Designing a minibinder against a TipAS domain

The target, a bacterial TipAS antibiotic-recognition domain-containing protein: MAATLKRAQQLLPAPARCSISTVATNQWAHVDKAQAHQDFQRLYGDLAPLIDHSEPSSPAVQQLIAQHYAIAARFYPASRQAYVGTALFYAENADMKAFHNAYHPRLVEFLGEAMFVYAHSKL

The starting binder, 67 residues long: SSIPLATVVIITFRMGPPLPKESKRRMLRSLGVDPDNASDEEIVKALKEAGRRLEKRVEERLGELPQ

Structure prediction before any mutation:
Amino acid sequence: MAATLKRAQQLLPAPARCSISTVATNQWAHVDKAQAHQDFQRLYGDLAPLIDHSEPSSPAVQQLIAQHYAIAARFYPASRQAYVGTALFYAENADMKAFHNAYHPRLVEFLGEAMFVYAHSKL
Amino acid sequence: SSIPLATVVIITFRMGPPLPKESKRRMLRSLGVDPDNASDEEIVKALKEAGRRLEKRVEERLGELPQ
Repeated sequence: MAATLKRAQQLLPAPARCSISTVATNQWAHVDKAQAHQDFQRLYGDLAPLIDHSEPSSPAVQQLIAQHYAIAARFYPASRQAYVGTALFYAENADMKAFHNAYHPRLVEFLGEAMFVYAHSKL
Repeated sequence: SSIPLATVVIITFRMGPPLPKESKRRMLRSLGVDPDNASDEEIVKALKEAGRRLEKRVEERLGELPQ
């Protein structure tokens, strides 16, 4: 019993959260995380049907990416570098990739290209 | 500039999609961390190193800017 609870707590230990919160996350403590995730999920549902018929740079896709950026921006002020970094992290991490690609097998790659286009043109 | 990429990795890891707890354990293992035995300092160090590696990839990607 105690070992199981300790193992769960060790995945995201309090000192690491506090250290990050001092610099990065104190400004985000008020963010409605559940709402942001629901908004992302809705957006990915809207994006998925476009992937096989649209370029990442197309106006319809870029309008959805502007909405994606607005959701991400609730958490932190994403620079060009930060937004591209987010796209690369999504594709690099197997569980993040699997989450995104549940909507469409090419979603994480398509999203990352579209985010890159947005970052270059708007950030 | 704005937020360091080590911070982006940490925020995305902590506040990203509501993934199962086993997914977070796999993320830690992929960063070279034993989720059963790692100290807080080892976890923070690994996340910062992932951020540094990501910075290099971002610079490479931005060098491939769309024409």

The site is largely helical. The binder's first helix and following loop lie against the target's Trp28, Lys33, His37, Phe75, Tyr76, Phe89 and Phe99. Its second helix meets target Asp95, and its third runs along Val84, Leu88 and Phe116, forming salt bridges with Glu92 and Glu113.

All structures here are models, and all effects on binding are computed from them rather than measured. Each step makes two replacements in the binder and is compared with the current lead, the best design so far.

1. What happens when the third helix receives A50V and K56R? The modelled interface improves. Ala50 had no steady target contact, whereas the larger, nonpolar Val50 reaches target Phe89; position 56 stays out of contact. As the pose shifts, binder Leu54 also meets Phe89 and Pro18 meets target Phe99. Better burial of these rings is a plausible cause, though neither replacement is tested alone. Both are carried forward in the current lead.

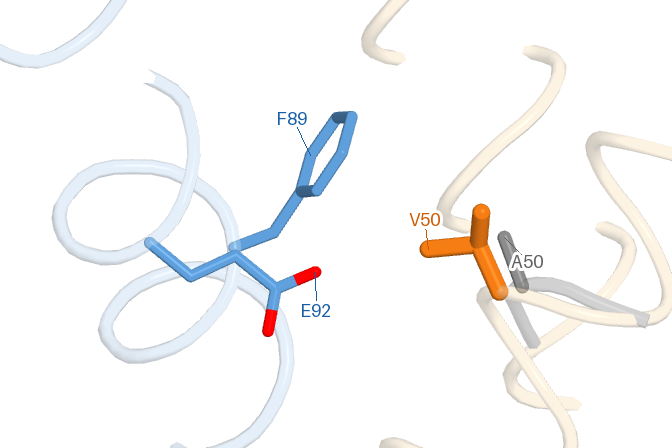
A50V beside target Phe89 and Glu92, with the old side chain gray, the new one orange and target residues blue. The close-ups each come from a single predicted structure, whose polar contacts are dashed; the text counts only contacts that most of the models share.

2. How does the lead respond to F13I in the first helix and L28E in the second? Predicted binding is reduced. Both positions, previously without steady contacts, now touch the target's Leu5, and Ile13 also reaches Phe89. However, the binder shifts, its Pro18 leaving target Phe99 and its Leu19 leaving Met96. The new contacts apparently do not make up for these losses.

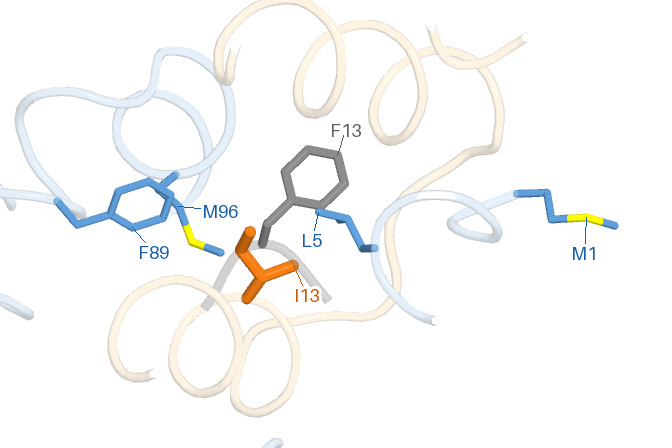
F13I with target Leu5, Phe89 and Met96.

3. What about I11Y in the first helix with S23P in the second? This design is expected to be a much weaker binder. Tyr11 trades isoleucine's contact with target Tyr76 for Trp28 and Phe75. Pro23 still touches target Asp95 but lacks serine's hydrogen bond to it, and binder Leu19 loses Met96 and Phe99. The bulky ring or the proline, which can distort a helix, may displace the neighbouring loop.

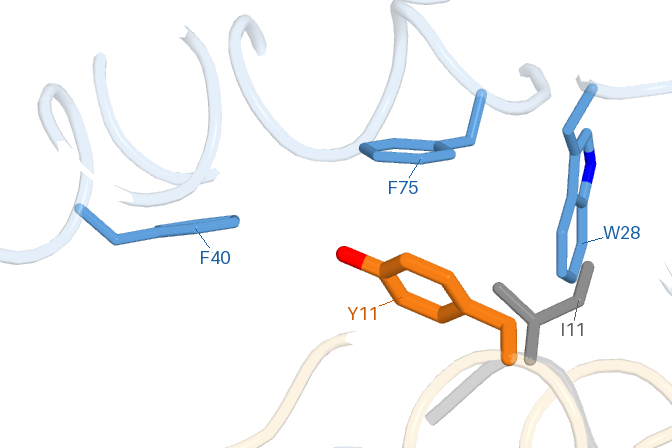
I11Y with target Trp28, Phe40 and Phe75.

4. How do L5S in the first helix and L62W in the third fare? The calculation strongly disfavors them. Ser5 gives up leucine's faint contacts near target Ala82. Trp62 keeps target Arg80 and exchanges Phe116 for Val84, Ala119 and His120. Meanwhile, binder Val9 loses target Phe89 and Met15 loses Trp28, suggesting that the pose which fits the large ring suits the first helix less well.

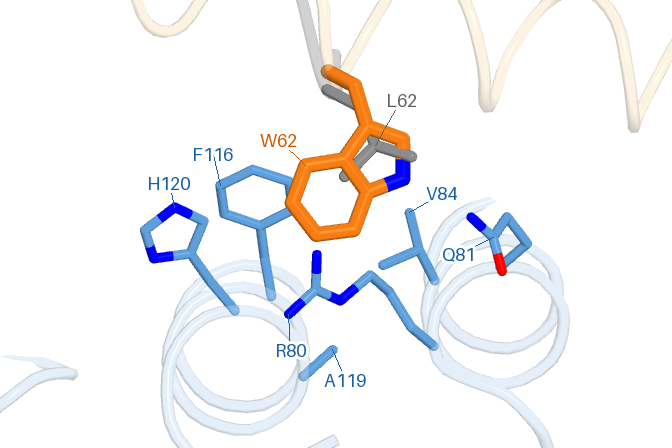
L62W with target Arg80, Val84, Phe116, Ala119 and His120.

5. What follows from L5R together with L54N in the third helix? The pair is expected to reduce affinity. Arg5 finds no steady partner, and the binder adopts a different pose. Leu54 lay against target Leu88 and Phe89, whereas Asn54 hydrogen-bonds to the backbone of Gly85. That bond is probably a poor exchange for covering a hydrophobic patch.

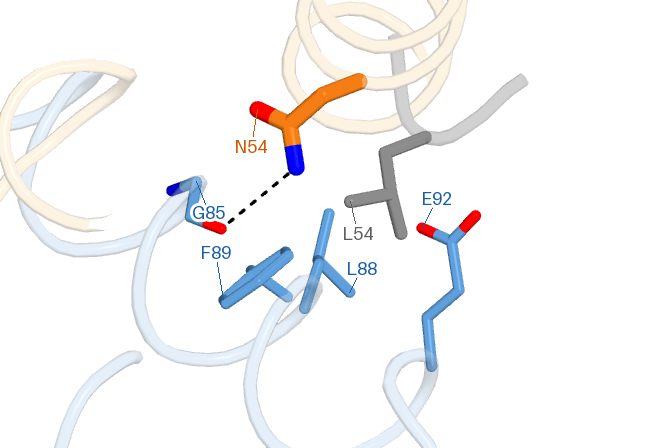
L54N with target Gly85, Leu88, Phe89 and Glu92.

6. What do L5I and F13V, both in the first helix, do? The modelled interface deteriorates sharply. Neither new residue has a steady target contact, and the old ones had little or none, so local contacts do not explain the result. The pose shifts, however, and binder Met15 loses target Trp28, Lys33 and its backbone hydrogen bond to His37.

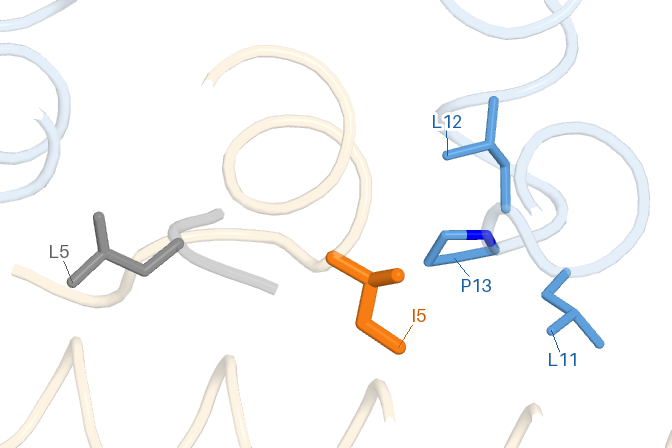
L5I with target Leu11, Leu12 and Pro13.

7. How does I11L combine with L54F? Predicted binding is greatly reduced. Ile11 rested against target Tyr76, and Leu54 against Leu88 and Phe89, but the variant cannot be placed reliably, so its contacts are unknown. Both replacements are hydrophobic, which suggests that shape matters as well.

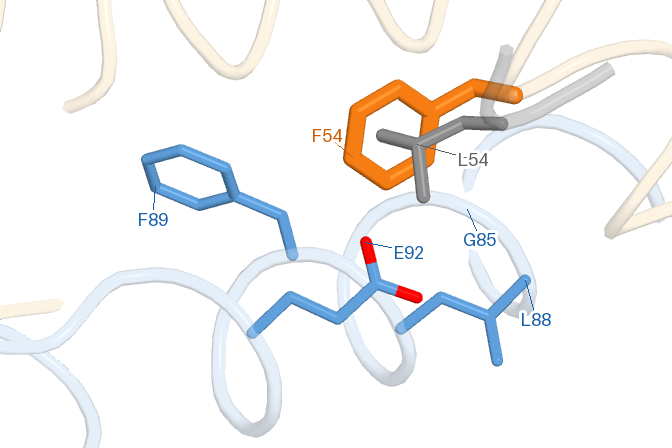
L54F with target Gly85, Leu88, Phe89 and Glu92.

8. And if I11L is paired with L19F, in the loop after the first helix? A weaker binder is expected. Leu11 keeps target Tyr76 and adds Trp28. Phe19 holds only Met96, whereas leucine also reached Asp95 and Phe99, and binder Gly16 loses its backbone hydrogen bond to target His37. The rigid ring may fit this spot less well.

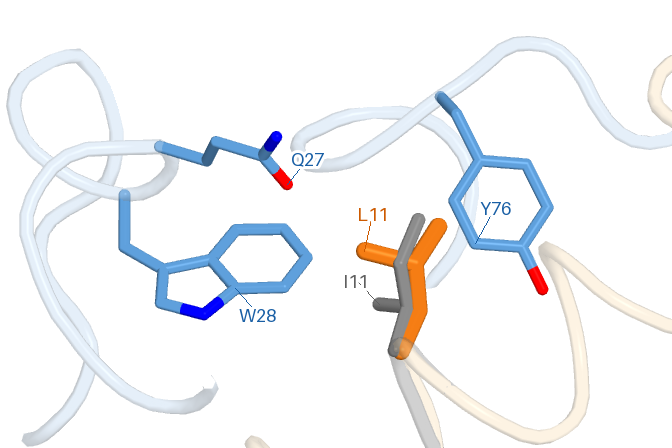
I11L with target Gln27, Trp28 and Tyr76.

9. What is the effect of P18L in that loop with D40N in the third helix? The calculation disfavors the pair. Position 40 has no steady contact before or after. Pro18 sat against target His37 and Phe99, while Leu18 only grazes His37, and binder Met15 and Gly16 lose their backbone hydrogen bonds to it. Proline's constrained backbone probably helps shape this loop.

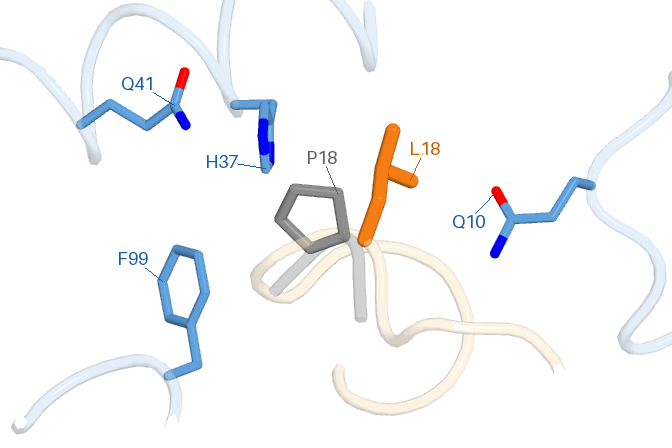
P18L with target His37, Gln41 and Phe99.

10. What comes of I3M near the N-terminus and V58L in the third helix? These replacements are expected to enhance affinity. Met3 touches target Tyr76, as isoleucine did. Leu58 keeps target Val84 and exchanges polar Gln81 for Leu88, a plausibly better partner. In the shifted pose, binder Pro17 gains target Tyr90 and His100, and Arg14 makes a backbone hydrogen bond to Lys33, although the hydrogen bonds from Met15 to His37 and Ser23 to Asp95 disappear. This design, with both replacements, becomes the current lead.

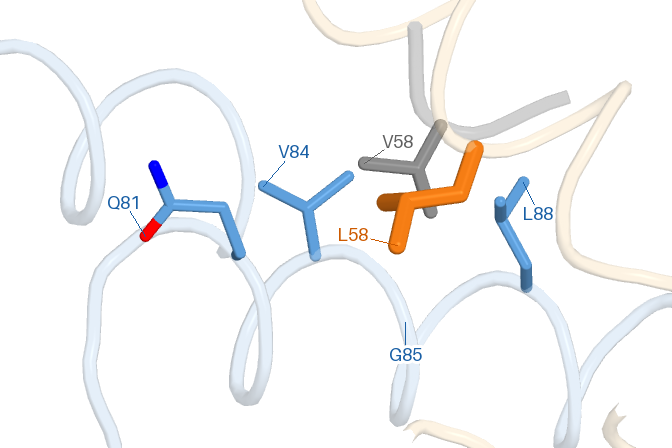
V58L with target Gln81, Val84, Gly85 and Leu88.

11. What if S23A accompanies L58V, a return to valine? Predicted binding is reduced. Ala23 touches target Asp95, as serine did, while Val58 goes back from Leu88 to Gln81. Binder Pro17 loses target His100, and Met27 its backbone hydrogen bond to Asp95. This fits a preference for leucine at 58, though S23A may contribute.

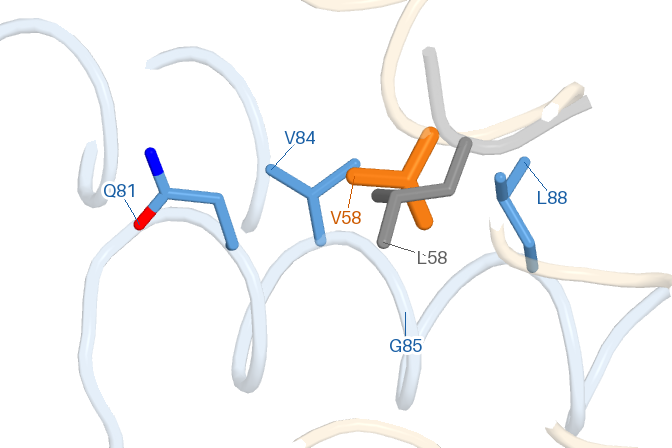
L58V with target Gln81, Val84, Gly85 and Leu88.

12. How does the lead take T12F in the first helix with P18F in the loop? The modelled interface deteriorates greatly. Phe12 adds target Thr86 to threonine's partners, Phe89 and Tyr90. Phe18 keeps target His37 but swaps Gln41 and Phe99 for Phe40. Binder Val9 leaves target Phe89, and Gly16 loses its bond to His37 as Pro17 gains one. The rings may be crowding the binder out of position.

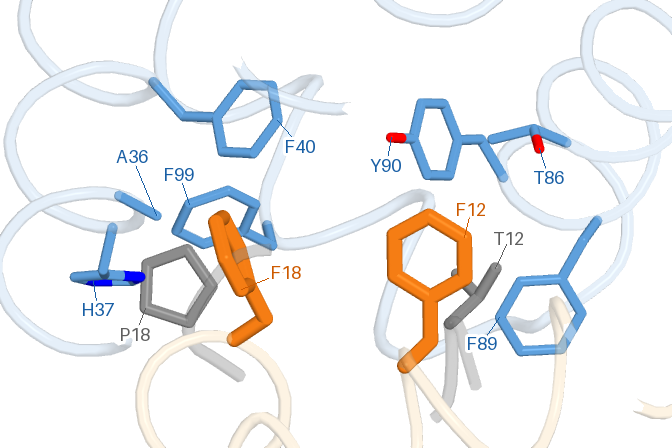
P18F and T12F with target His37, Phe40, Thr86, Phe89 and Tyr90.

13. What happens when P18F is joined by M15R, at the end of the first helix? A far weaker binder is expected. No dependable pose emerges, so new contacts cannot be assigned. Met15 lay against target Trp28, Lys33 and Phe75, where a positive charge is likely unwelcome, and the loop loses Pro18 too.

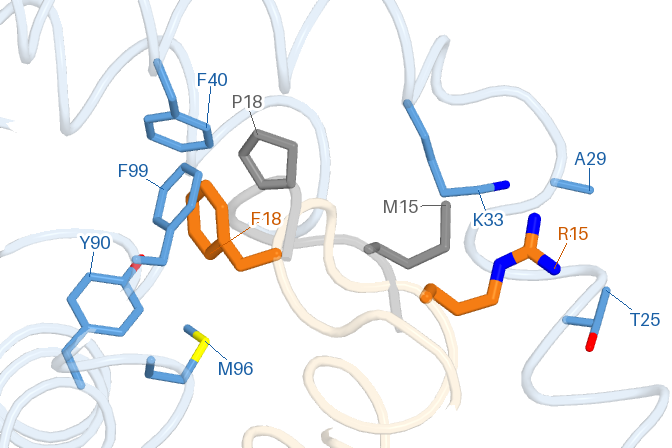
P18F and M15R with target Lys33, Phe40, Tyr90 and Phe99.

14. What about T12F with M15R, leaving Pro18 in place? The calculation strongly disfavors this pair, and again the binder's placement is uncertain. Keeping the proline is therefore not enough. Thr12 and Met15 both faced aromatic target residues, and the added bulk, the charge or both could be responsible.

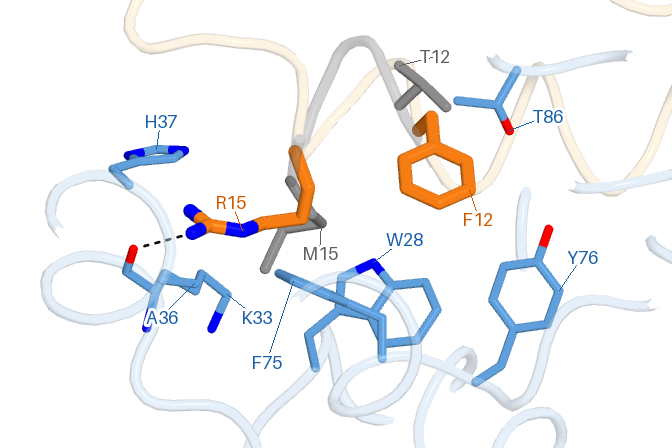
M15R and T12F with target Trp28, Lys33, Phe75 and Thr86.

15. How does P18F fare alongside L5M? It is expected, in this pairing, to reduce affinity. Met5 touches target Gly85, as leucine did. Phe18 leaves His37 and Gln41 to settle among target Phe40, Tyr44, Met96, Phe99 and His100. Despite this broad contact and some new hydrogen bonds, binder Arg14 and Gly16 lose theirs to target Lys33 and His37, and Met3 leaves Tyr76. Accommodating the ring seems to cost more than it returns.

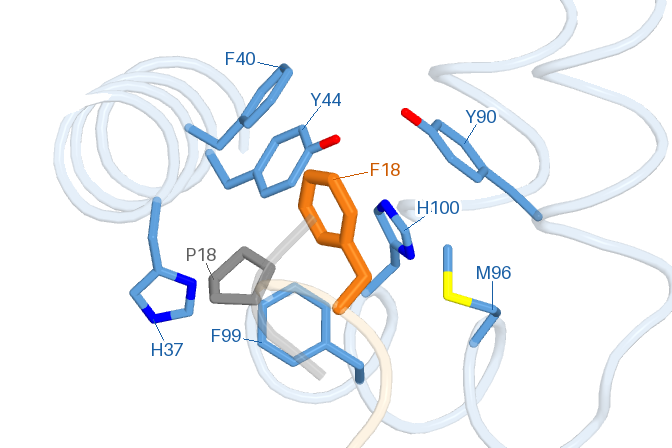
P18F with target Phe40, Tyr44, Met96, Phe99 and His100.

16. What results from M15R with P66D in the C-terminal tail? Predicted binding falls steeply. Arg15 keeps methionine's partners but brings its positive charge close to target Lys33, and binder Arg14 loses its backbone hydrogen bond there. Asp66 abandons proline's contacts with target Phe116, Val117 and His120. Both charges probably suit their surroundings poorly, and a new salt bridge from binder Arg53 to target Glu92 does not compensate.

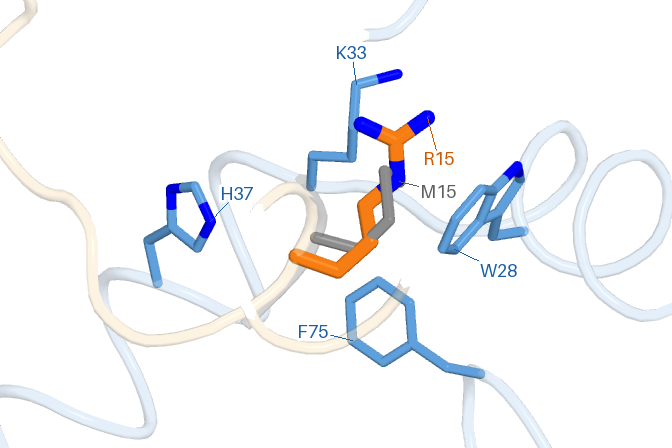
M15R with target Trp28, Lys33, His37 and Phe75.

17. What do I10V in the first helix and L19K in the loop bring? The modelled interface deteriorates. Position 10 has no steady target contact with either residue. Leu19 covered target Met96 and Phe99, but Lys19 holds neither, presumably because its charge prefers water. Binder Met15 also slips away from target Lys33.

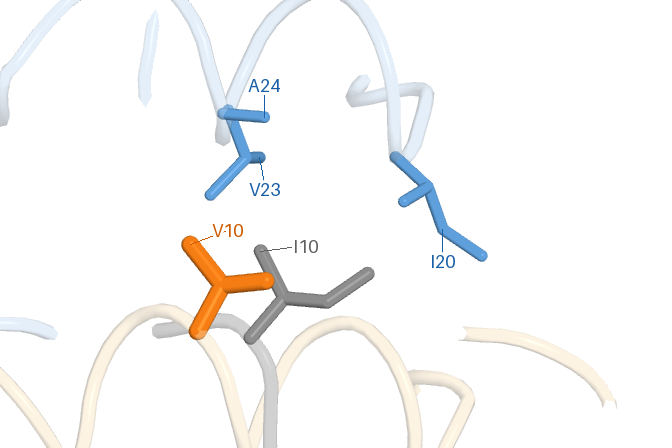
I10V with target Ile20, Val23 and Ala24.

18. How do F13L and S23D affect the lead? Together they are expected to reduce affinity greatly. Leu13 engages target Phe89, which phenylalanine only brushed. Asp23 largely withdraws from target Asp95, plausibly through repulsion between the acids. The shift also brings binder Arg14 near the like charge of target Lys33 and separates Pro17 from Tyr90.

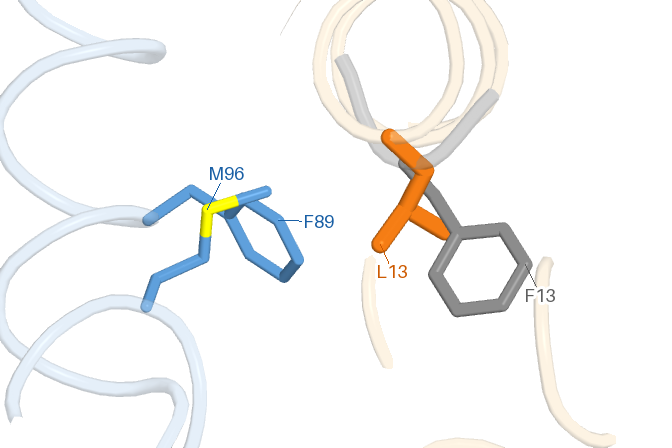
F13L with target Phe89 and Met96.

19. What is the result of M27A in the second helix with L62M in the third? The calculation disfavors them. Met27 lay against target Asn93 and Asp95, with a backbone hydrogen bond to the latter; the short Ala27 scarcely reaches either. Met62 keeps leucine's contacts with target Arg80, Gln81 and Val84 and adds His120. The loss at 27 is the likelier cause, though it is not isolated.

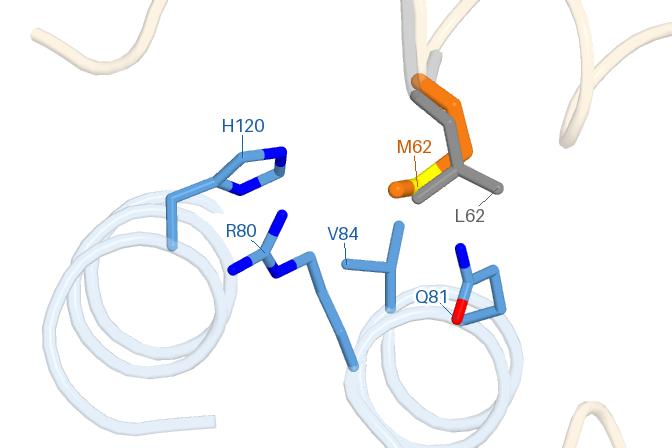
L62M with target Arg80, Gln81, Val84 and His120.

The best design overall comes from step 10 and carries I3M, A50V, K56R and V58L. Its interface is modelled with confidence, and its predicted binding is greatly improved over the start.

Its sequence: SSMPLATVVIITFRMGPPLPKESKRRMLRSLGVDPDNASDEEIVKALKEVGRRLERRLEERLGELPQ

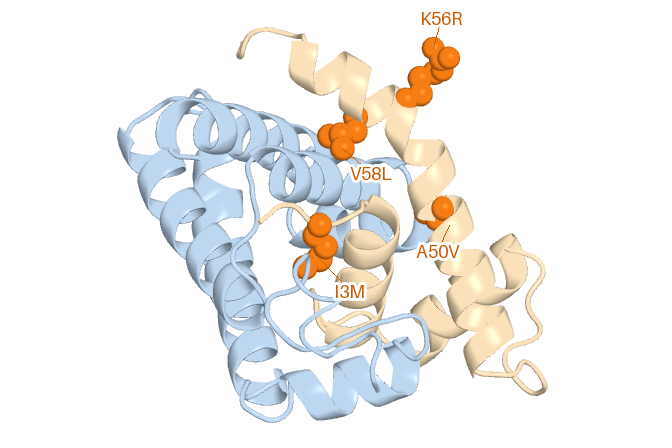
The final complex, with the target pale blue, the binder pale orange and side chains that differ from the start as orange spheres.

What, then, does this target want? Because replacements came in pairs, preferences at single positions remain inferences. On the binder's third helix, the predictions favor medium-sized aliphatic side chains: Val50 and Leu54 against target Phe89, Leu58 against Val84 and Leu88, and Leu62 beside Arg80 and Val84. Binder Arg57 and Arg61, never varied, pair with target Glu92 and Glu113, while Pro66 covers Phe116 and Val117.

On the first helix, the predictions favor Ile11 against target Trp28 and Tyr76, a compact Thr12 against Phe89 and Tyr90, and an uncharged, flexible Met15 among Trp28, Lys33 and Phe75. In the loop, they favor keeping the Gly16 backbone bonded to target His37, with Pro17, Pro18 and Leu19 around Phe99. Binder Ser23, Arg26 and Met27 complete the interface at target Asp95.

The predictions argue against positive charge at binder positions 15 and 19, acids at 23 and 66, a polar residue at 54 and a shortened side chain at 27. Designs with new aromatic rings at 11, 12, 18, 19, 54 or 62 are all disfavored, as are those replacing Leu5 or Phe13 despite their slight contacts. What the predictions favor is modest added nonpolar bulk that leaves the first helix and its loop well seated.